# Side-chain changes in a minibinder against DNA ligase B

The target is DNA ligase B, modelled with this sequence: MHTLDLVVLAVEWGSGRRRGKLSNIHLGARDPATGGFVMVGKTFKGMTDAMLDWQTTRFHEIAVGPTDGYVVQLRPEQVVEVALDGVQRSSRYPGGLALRFARVVRYRADKDPAEADTIDAVRALY

The starting minibinder has this sequence: MSIKELLKEFSEEYGDADEDNFYLFMEDPEQRSELISKLGEPKTKREKVKFYFEFLKDKGYLD

Predicted starting complex, target first:
């Protein structure tokens, strides 16, 4: 098991039992070469009901841009610590890599996005 | 029925789901090999989606 500090880039409206809440988060690793973030995965796991309520409010506060169906784009401000079982190759994400079974450990209000783990840290787990 | 529709159907019973994570799971033979030895290779779309949720349950990844 590995952990990474990543940035929440977007979030999806939930389905099923999570209808009406923001649930599945899109995870970005910092890319020092561009000054931006590279998407490496998504997760809806590790979220308590209290966290779902909190993030539904929090992510509305940092939402940007037009709605894209059920996906809400966010300012890249919220750091999240995630656990994962590894990294796999995938053309589904722009970095060519995807996290295996990412799950939220906790949101890191104490960290700035500049403190997030880099795409090189993700590659090192491959 | 489409994979998207089947994932939605199963998410009502087993928790939320993500179509990209389903395909990532199906693309990675290492993750599937142990469960294939127990359950056999799924053939239909429904069997593949059920297989994915059985894997998530076995690993403790369902809500």
């Amino acid at each position: 098991m590995h952990t990474l500090d990543l940035v929440v880039l977007a979030v999806e409206w939930g389905s099923g039992r999570r209808r009406g809440k923001l649930s599945n988060i899109h995870l970005g690793a910092r890319d020092p070469a561009t000054g931006g973030f590279v998407m490496v995965g998504k997760t809806f796991k590790g979220m308590t009901d209290a966290m779902l309520d909190w993030q539904t409010t929090r992510f509305h506060e940092i939402a940007v841009g037009p709605t894209d169906g059920y996906v809400v784009q966010l300012r890249p401000e919220q750091v999240v610590e995630v656990a994962l079982d590894g990294v796999q190759r995938s053309s589904r994400y722009p970095g060519g890599l995807a996290l295996r079974f990412a799950r939220v450990v906790r949101y890191r209000a104490d960290k700035d996005p500049a403190e997030a783990d880099t795409i090189d840290a993700v590659r090192a787990l491959y | 029925m489409s994979i998207k529709e089947l994932l939605k159907e199963f998410s009502e019973e087993y928790g939320d789901a993500d179509e990209d994570n389903f395909y990532l799971f199906m693309e990675d033979p290492e993750q599937r090999s142990e469960l294939i030895s127990k359950l056999g290779e799924p053939k239909t779309k429904r069997e593949k989606v059920k297989f994915y949720f059985e894997f998530l349950k076995d690993k403790g990844y369902l809500d």

All structures described here are computed, and every effect on binding is an estimate that no experiment has tested.

## 1. A17K, L24D and Y61G

In the starting binder, Ala17 grazes target Phe44, while Leu24 rests against target Gln88, Arg92 and Ala98 and makes a backbone hydrogen bond to Gln88. Binder Tyr61 hydrogen-bonds to target Lys45 and Asp85 and lies against Phe101 and Arg103. Together, A17K, L24D and Y61G are predicted to improve binding greatly, and this variant becomes the incumbent, the best design so far.

Asp24 keeps the backbone bond and adds a hydrogen bond to target Ser90 and a salt bridge to Arg92, suggesting that this polar patch suits a small acid. Lys17 reaches target Ser15 and Tyr70. Gly61 gives up the tyrosine's contacts, and binder Lys59 now pairs with target Asp85. No single change can be given the credit.

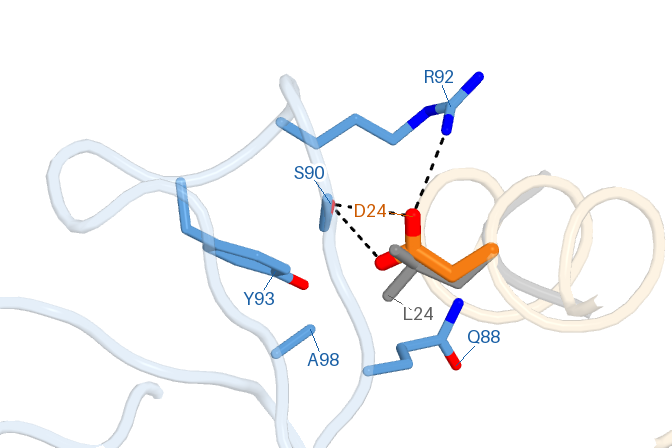
L24D beside target Gln88, Ser90 and Arg92, with the old side chain in gray, the new one in orange and target residues in blue. In every panel, a dashed line is a polar contact in that particular model; some don't hold up in repeat predictions, and the text doesn't count them.

## 2. G15R and E27R

Arginines replace binder Gly15, which skirts the target loop from Ser15 to Arg18, and binder Glu27, which forms a salt bridge with target Arg92. The variant ranks far below the incumbent and cannot be placed reliably on the target. Both changes bring positive charge toward target arginines, so repulsion is a plausible cause.

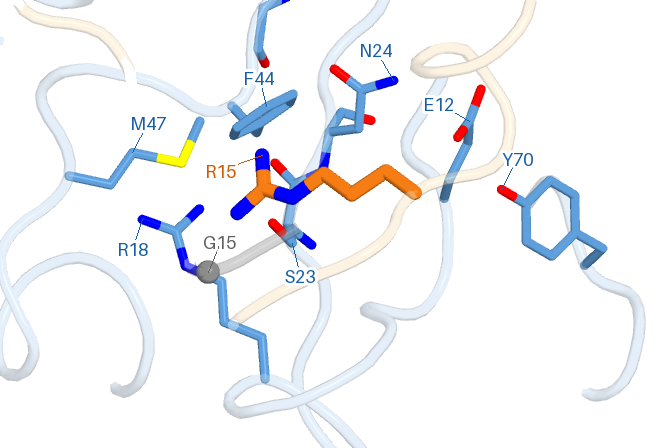
G15R superimposed on the earlier pose, near target Arg18, Ser23 and Phe44.

## 3. K8E and K45I

Binder Lys8 in helix 1 becomes glutamate, and binder Lys45 in helix 4 becomes isoleucine. Neither lysine has a persistent target contact. Predicted affinity increases, and both changes are carried forward.

Glu8 only brushes target Ser15, Gly16 and Arg19, and Ile45 finds no partner. Elsewhere, binder Gln31 gains a hydrogen bond to target Gln88, while it and binder Phe25 leave target Phe101. Removing positive charge may suit this arginine-rich surface, although direct contacts explain little.

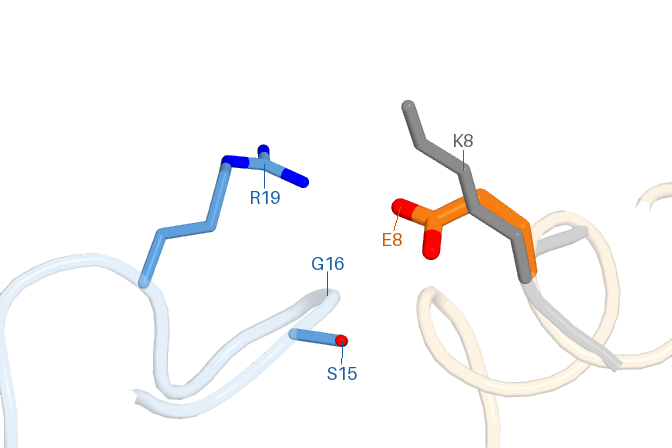
K8E with target Ser15, Gly16 and Arg19.

## 4. D20M, L56I and K59T

Binder Asp20 forms a salt bridge with target Lys42 and touches Arg92. In helix 4, Leu56 lies against target Phe44 and Phe101, and Lys59 pairs with target Asp85 while touching Phe101. Changing them to methionine, isoleucine and threonine is predicted to impair binding severely. No dependable binding geometry emerges, perhaps because two charge pairs disappear at once.

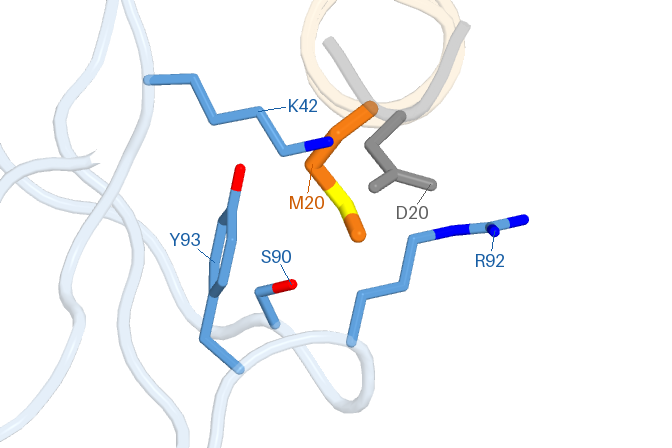
D20M with target Lys42, Ser90, Arg92 and Tyr93.

## 5. D18A, Y23Q and D28Y

D18A removes a binder loop acid that hydrogen-bonds to target Asn24, pairs with Lys42 and touches Phe44. Y23Q removes a ring resting on target Arg92, and D28Y replaces a salt-bridge partner of target Arg100. Predicted affinity decreases sharply, and the binder's position becomes uncertain. The loss of acids facing two separate basic residues is a likely contributor.

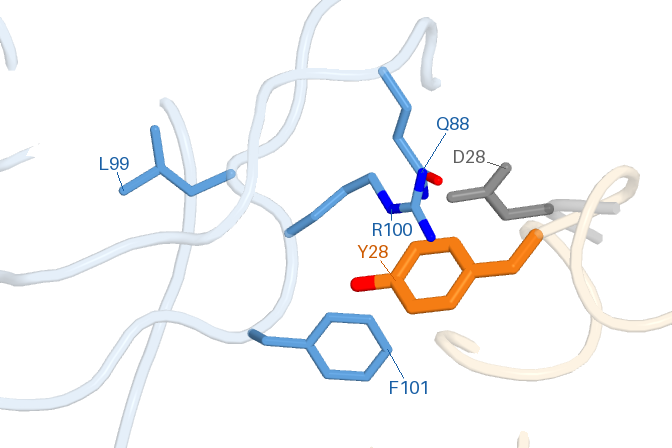
D28Y with target Gln88, Arg100 and Phe101.

## 6. D24E, E30A and Q31H

D24E lengthens the binder acid that engages target Gln88, Ser90 and Arg92. In helix 3, E30A removes a salt-bridge partner of target Arg100, and Q31H replaces the amide bonded to target Gln88. This combination ranks much lower, with no trustworthy model of its contacts. Glutamate keeps the charge but may overreach the aspartate's site, though the helix 3 changes could equally be responsible.

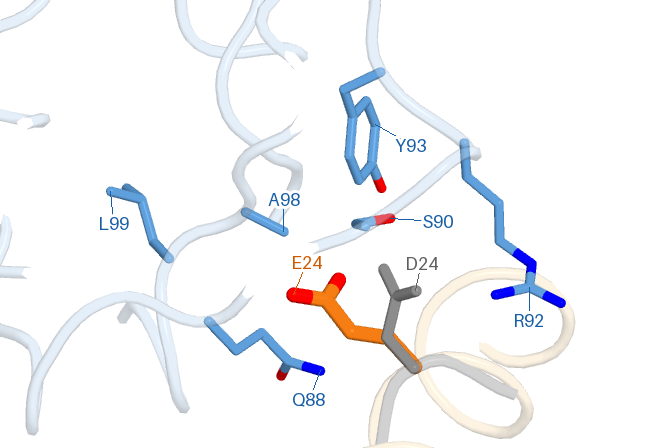
D24E overlaid on the earlier pose, with target Gln88, Ser90 and Arg92.

## 7. E30D and K59Q

E30D shortens the binder acid paired with target Arg100, and K59Q neutralizes the lysine paired with target Asp85. The result is a large decrease in predicted affinity.

Asp30 scarcely reaches target Arg100, and Gln59 makes only glancing contact with target Lys45 and Asp85. Binder Leu56 and Leu62 also lose their respective contacts with target Phe44 and Gly46. The two salt bridges probably help to seat the surrounding residues.

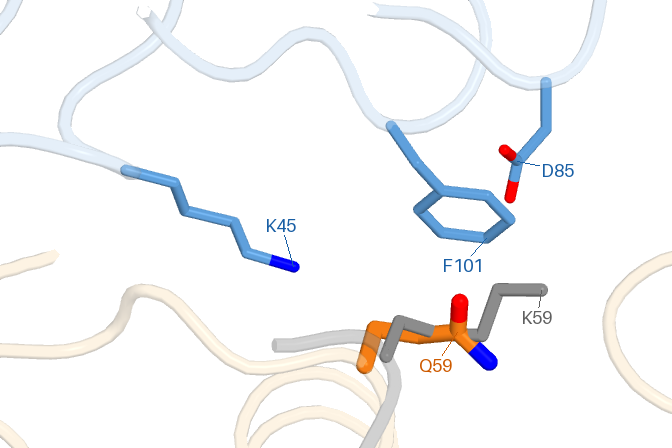
K59Q with target Lys45, Asp85 and Phe101.

## 8. E8D and E12W

In binder helix 1, Glu8, at the fringe of the interface, becomes aspartate. Binder Glu12, which touches target Gly16 and pairs with Arg19, becomes tryptophan. Predicted affinity is essentially unchanged, and the incumbent stays.

Asp8 takes over the salt bridge to target Arg19, while Trp12 lies along target Gly16, Arg17 and Arg19 and makes a backbone hydrogen bond to Arg17. One acid appears able to stand in for the other.

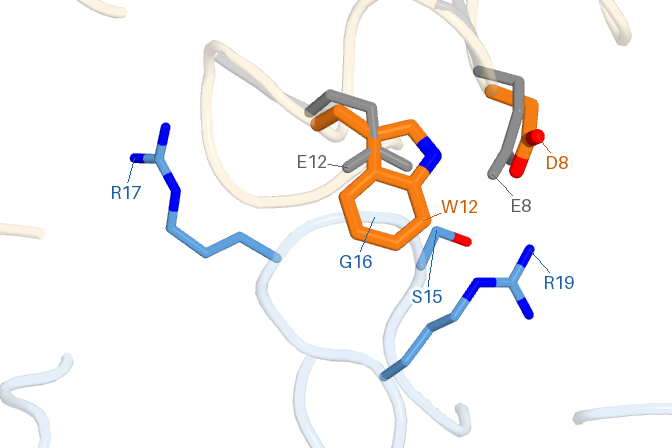
E12W and E8D with target Ser15, Gly16, Arg17 and Arg19.

## 9. D24Y and L62H

Tyrosine replaces binder Asp24, the partner of target Ser90 and Arg92, and histidine replaces binder Leu62, which rests on target Gly46. These changes are predicted to impair binding strongly, and the complex has no well-defined arrangement. A bulky neutral ring cannot reproduce the aspartate's salt bridge and may crowd the site, but its effect is not separated from that of L62H.

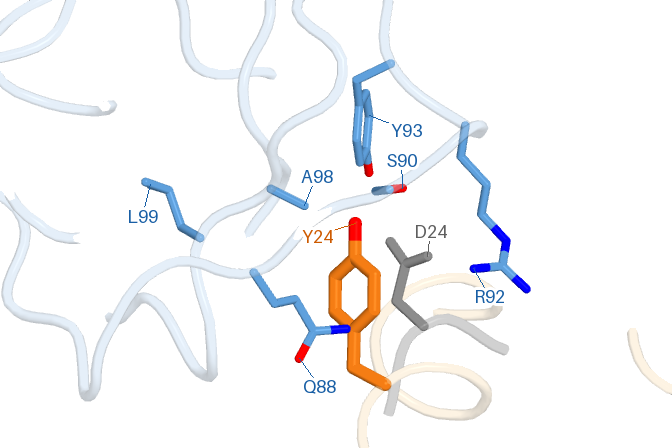
D24Y with target Gln88, Ser90, Arg92 and Ala98.

## 10. K17I and D28T

Two binder loop residues change: Lys17, against target Ser15, becomes isoleucine, and Asp28, which touches target Gln88 and pairs with Arg100, becomes threonine. The variant ranks far lower and yields no reliable contacts. As in variant 5, losing the acid at position 28 may matter, and two β-branched side chains could also restrict the loops.

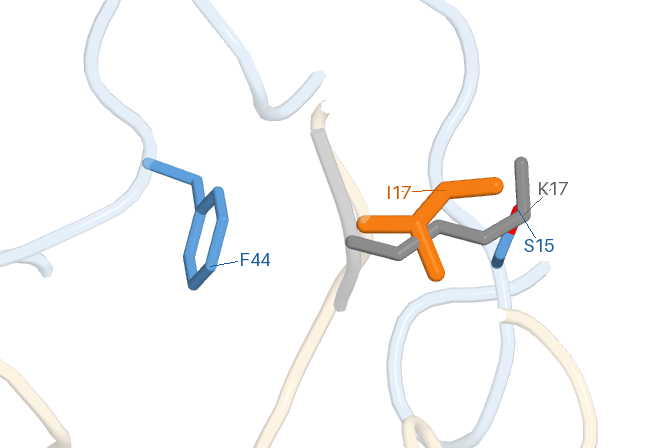
K17I with target Ser15 and Phe44.

## 11. D18W, F55M and K59R

D18W puts a large ring where binder Asp18 meets target Asn24, Lys42 and Phe44. F55M replaces an aromatic neighbour of target Phe101, and K59R enlarges the base paired with target Asp85. Predicted affinity decreases steeply, leaving the binding mode unresolved. Exchanging a small acid for tryptophan is the most drastic step chemically, although disturbed packing around target Phe101 could contribute.

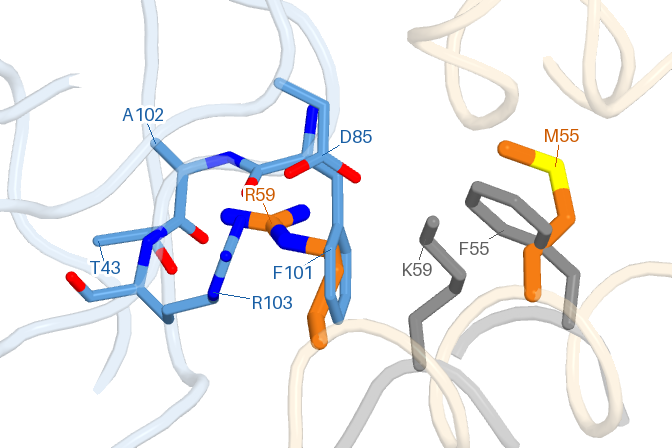
K59R and F55M mapped onto the earlier pose, with target Asp85, Phe101 and Arg103.

## 12. E12K, D16G and Q31Y

E12K reverses the binder charge facing target Arg19, and Q31Y replaces a hydrogen-bond partner of target Gln88. D16G removes a side chain that bonds to target Ser23 and the backbone of Ser15, amid Gly14, Arg18 and Phe44. Against the incumbent, this variant ranks much lower.

Lys12 still touches target Gly16 but has no salt bridge, while Gly16 of the binder only grazes target Phe44 and Tyr31 only grazes target Phe101. Binder Lys17, Asp28 and Glu30 also lose packing. New contacts from binder Gly15 and Phe25 apparently cannot offset the missing polar interactions.

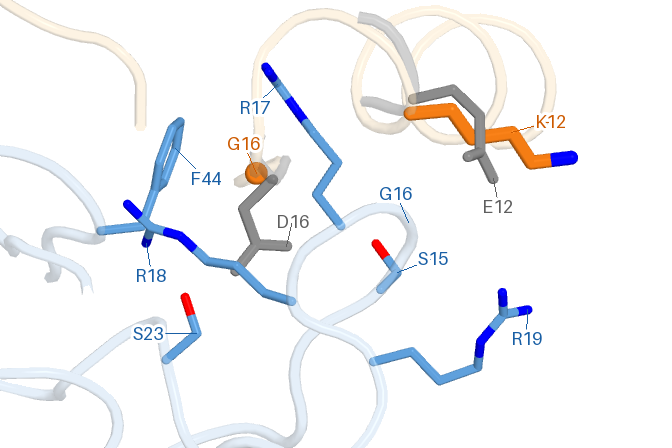
D16G and E12K with target Ser15, Arg18, Arg19, Ser23 and Phe44.

## 13. D20H, L56A and L62V

D20H replaces the binder acid paired with target Lys42. L56A trims a side chain lying on target Phe44 and Phe101, and L62V shortens one touching target Gly46. The set is predicted to impair binding greatly, and no convincing placement is found. A lost salt bridge combined with reduced hydrophobic contact would account for this.

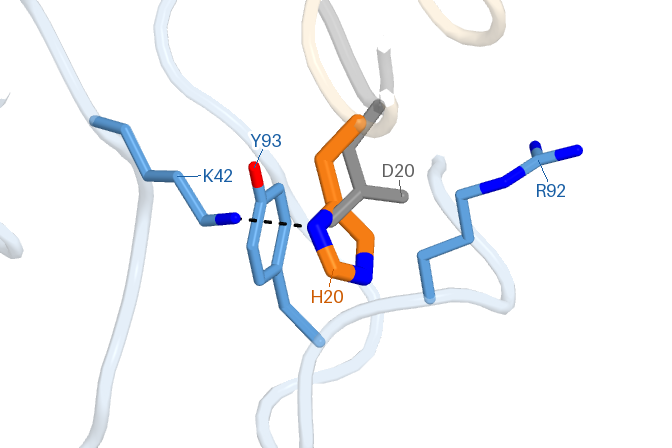
D20H with target Lys42, Arg92 and Tyr93.

## 14. K59D and G60E

Acids replace binder Lys59, the partner of target Asp85, and binder Gly60, which lightly touches target Lys45 and Phe101. Predicted affinity decreases.

Asp59 forms a salt bridge with target Arg103 instead, and Glu60 merely brushes target Lys45. The new pairing may partly compensate for the old one, but added negative charge evidently does not help everywhere on this basic surface.

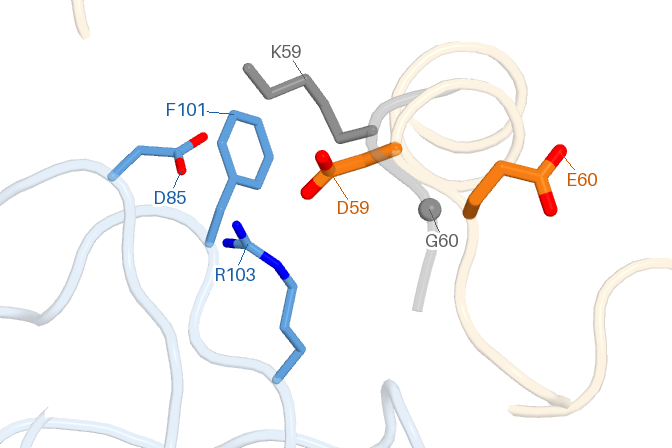
K59D and G60E with target Asp85, Phe101 and Arg103.

## 15. K17M, E30D and K59Y

Methionine replaces binder Lys17 beside target Ser15, aspartate replaces Glu30 opposite target Arg100, and tyrosine replaces Lys59 at target Asp85 and Phe101. The variant ranks lower than the incumbent.

Met17 keeps the serine contact, and Asp30 retains its salt bridge here, unlike in variant 7. Tyr59 lies against both of the lysine's partners but cannot form an ion pair, which is a plausible source of the decline.

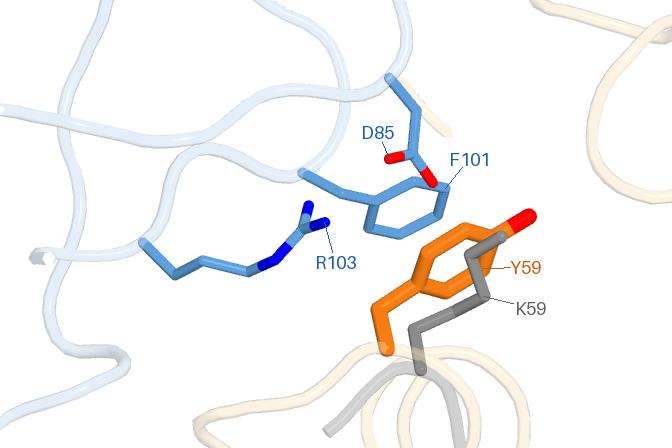
K59Y with target Asp85, Phe101 and Arg103.

## 16. E8R, Y14F and D16N

E8R reverses a binder charge near target Arg19, and Y14F removes the hydroxyl from a residue that grazes target Arg17. D16N neutralizes the acid bonded to target Ser15 and Ser23. A large decrease in predicted affinity follows, and the new contacts cannot be assigned. Asparagine may be a poorer hydrogen-bond acceptor here, and the target's arginine-rich loop may repel binder Arg8.

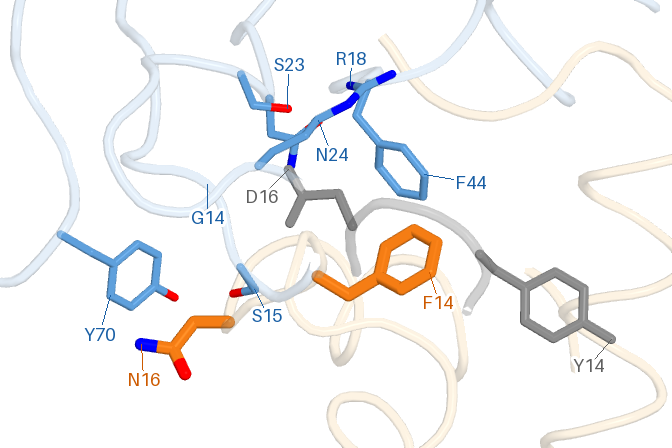
D16N and Y14F superimposed on the earlier pose, with target Ser15, Arg18, Ser23 and Phe44.

## 17. L35F and K48L

Binder Leu35 in helix 3 becomes phenylalanine, and Lys48 in helix 4 becomes leucine. Neither original residue touches the target consistently. The pair is predicted to improve binding, and the variant becomes the incumbent.

The new side chains also lack steady target contacts, but the interface shifts. Binder Glu12 gains a backbone hydrogen bond to target Arg17, Gln31 regains target Phe101, and Gly61 bonds backbone to backbone with target Gly46. Binder Leu56 and Leu62 lose their packing on target Phe44 and Gly46, respectively. The benefit is presumably indirect, perhaps through altered packing between the binder's helices.

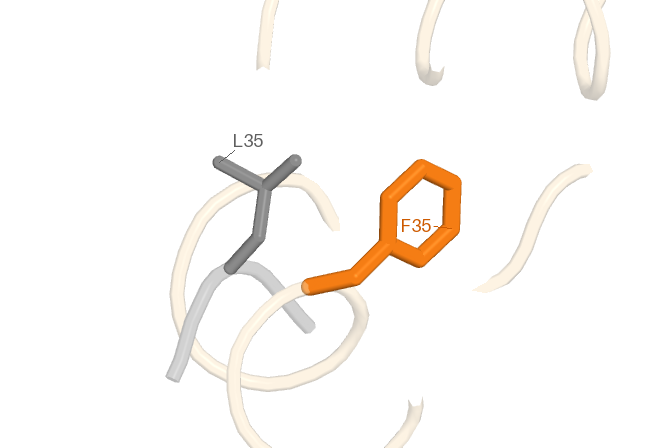
L35F, with no target residue near enough to be drawn.

## 18. D16T and L56E

Threonine replaces binder Asp16, still bonded to target Ser15 and Ser23. Glutamate replaces binder Leu56, which rests on target Phe101 and makes a backbone hydrogen bond to target Lys45. The variant ranks far lower, without a credible bound arrangement. Threonine probably cannot reproduce the carboxylate's hydrogen bonds, and a charge is likely to be unfavorable against the target's aromatic ring.

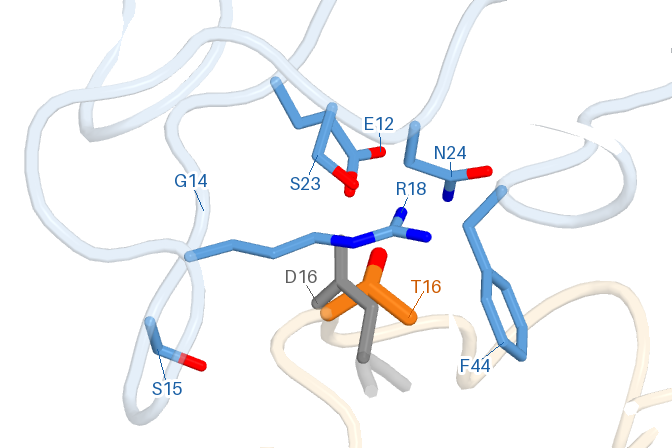
D16T with target Gly14, Ser15, Arg18, Ser23 and Phe44.

## The resulting design and what the predictions favor

Variant 17 is the best overall and ranks far higher than the starting design. It carries A17K, L24D and Y61G from variant 1, K8E and K45I from variant 3, and its own L35F and K48L.

Its sequence is: MSIKELLEEFSEEYGDKDEDNFYDFMEDPEQRSEFISKLGEPKTIRELVKFYFEFLKDKGGLD

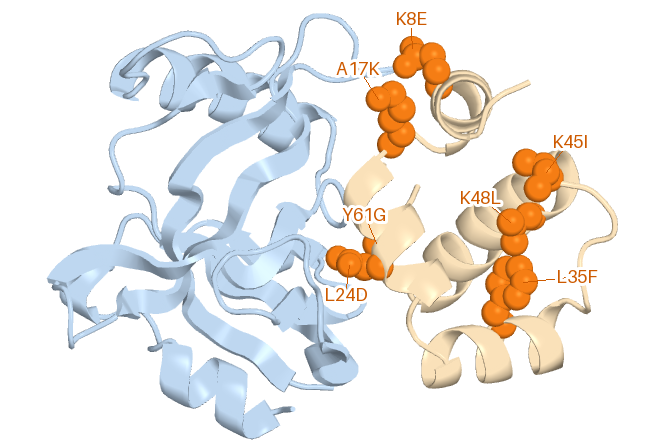
The final complex, with the target in pale blue, the binder in pale orange and the side chains that differ from the start as orange spheres.

Because every variant combines changes, preferences at single positions remain inferences. The predictions chiefly favor acids placed against the target's basic and polar groups. Short aspartates suit binder position 16 at target Ser15 and Ser23, positions 18 and 20 at target Lys42, and position 24 at target Ser90 and Arg92. Further acids serve at position 27 for target Arg92, at 28 and 30 for target Arg100, and at either 8 or 12 for target Arg19.

Around target Phe101, the predictions favor the binder's hydrophobic Phe55 and Leu56, with Gln31 bonding to target Gln88 and Lys59 pairing with target Asp85. Every variant that replaces this lysine ranks lower. Hydrophobic changes away from the interface may also help. The changes to avoid are those that neutralize or enlarge the central aspartates, put positive charge directly opposite target arginines, or shrink or charge the hydrophobic side chains that cover target Phe101.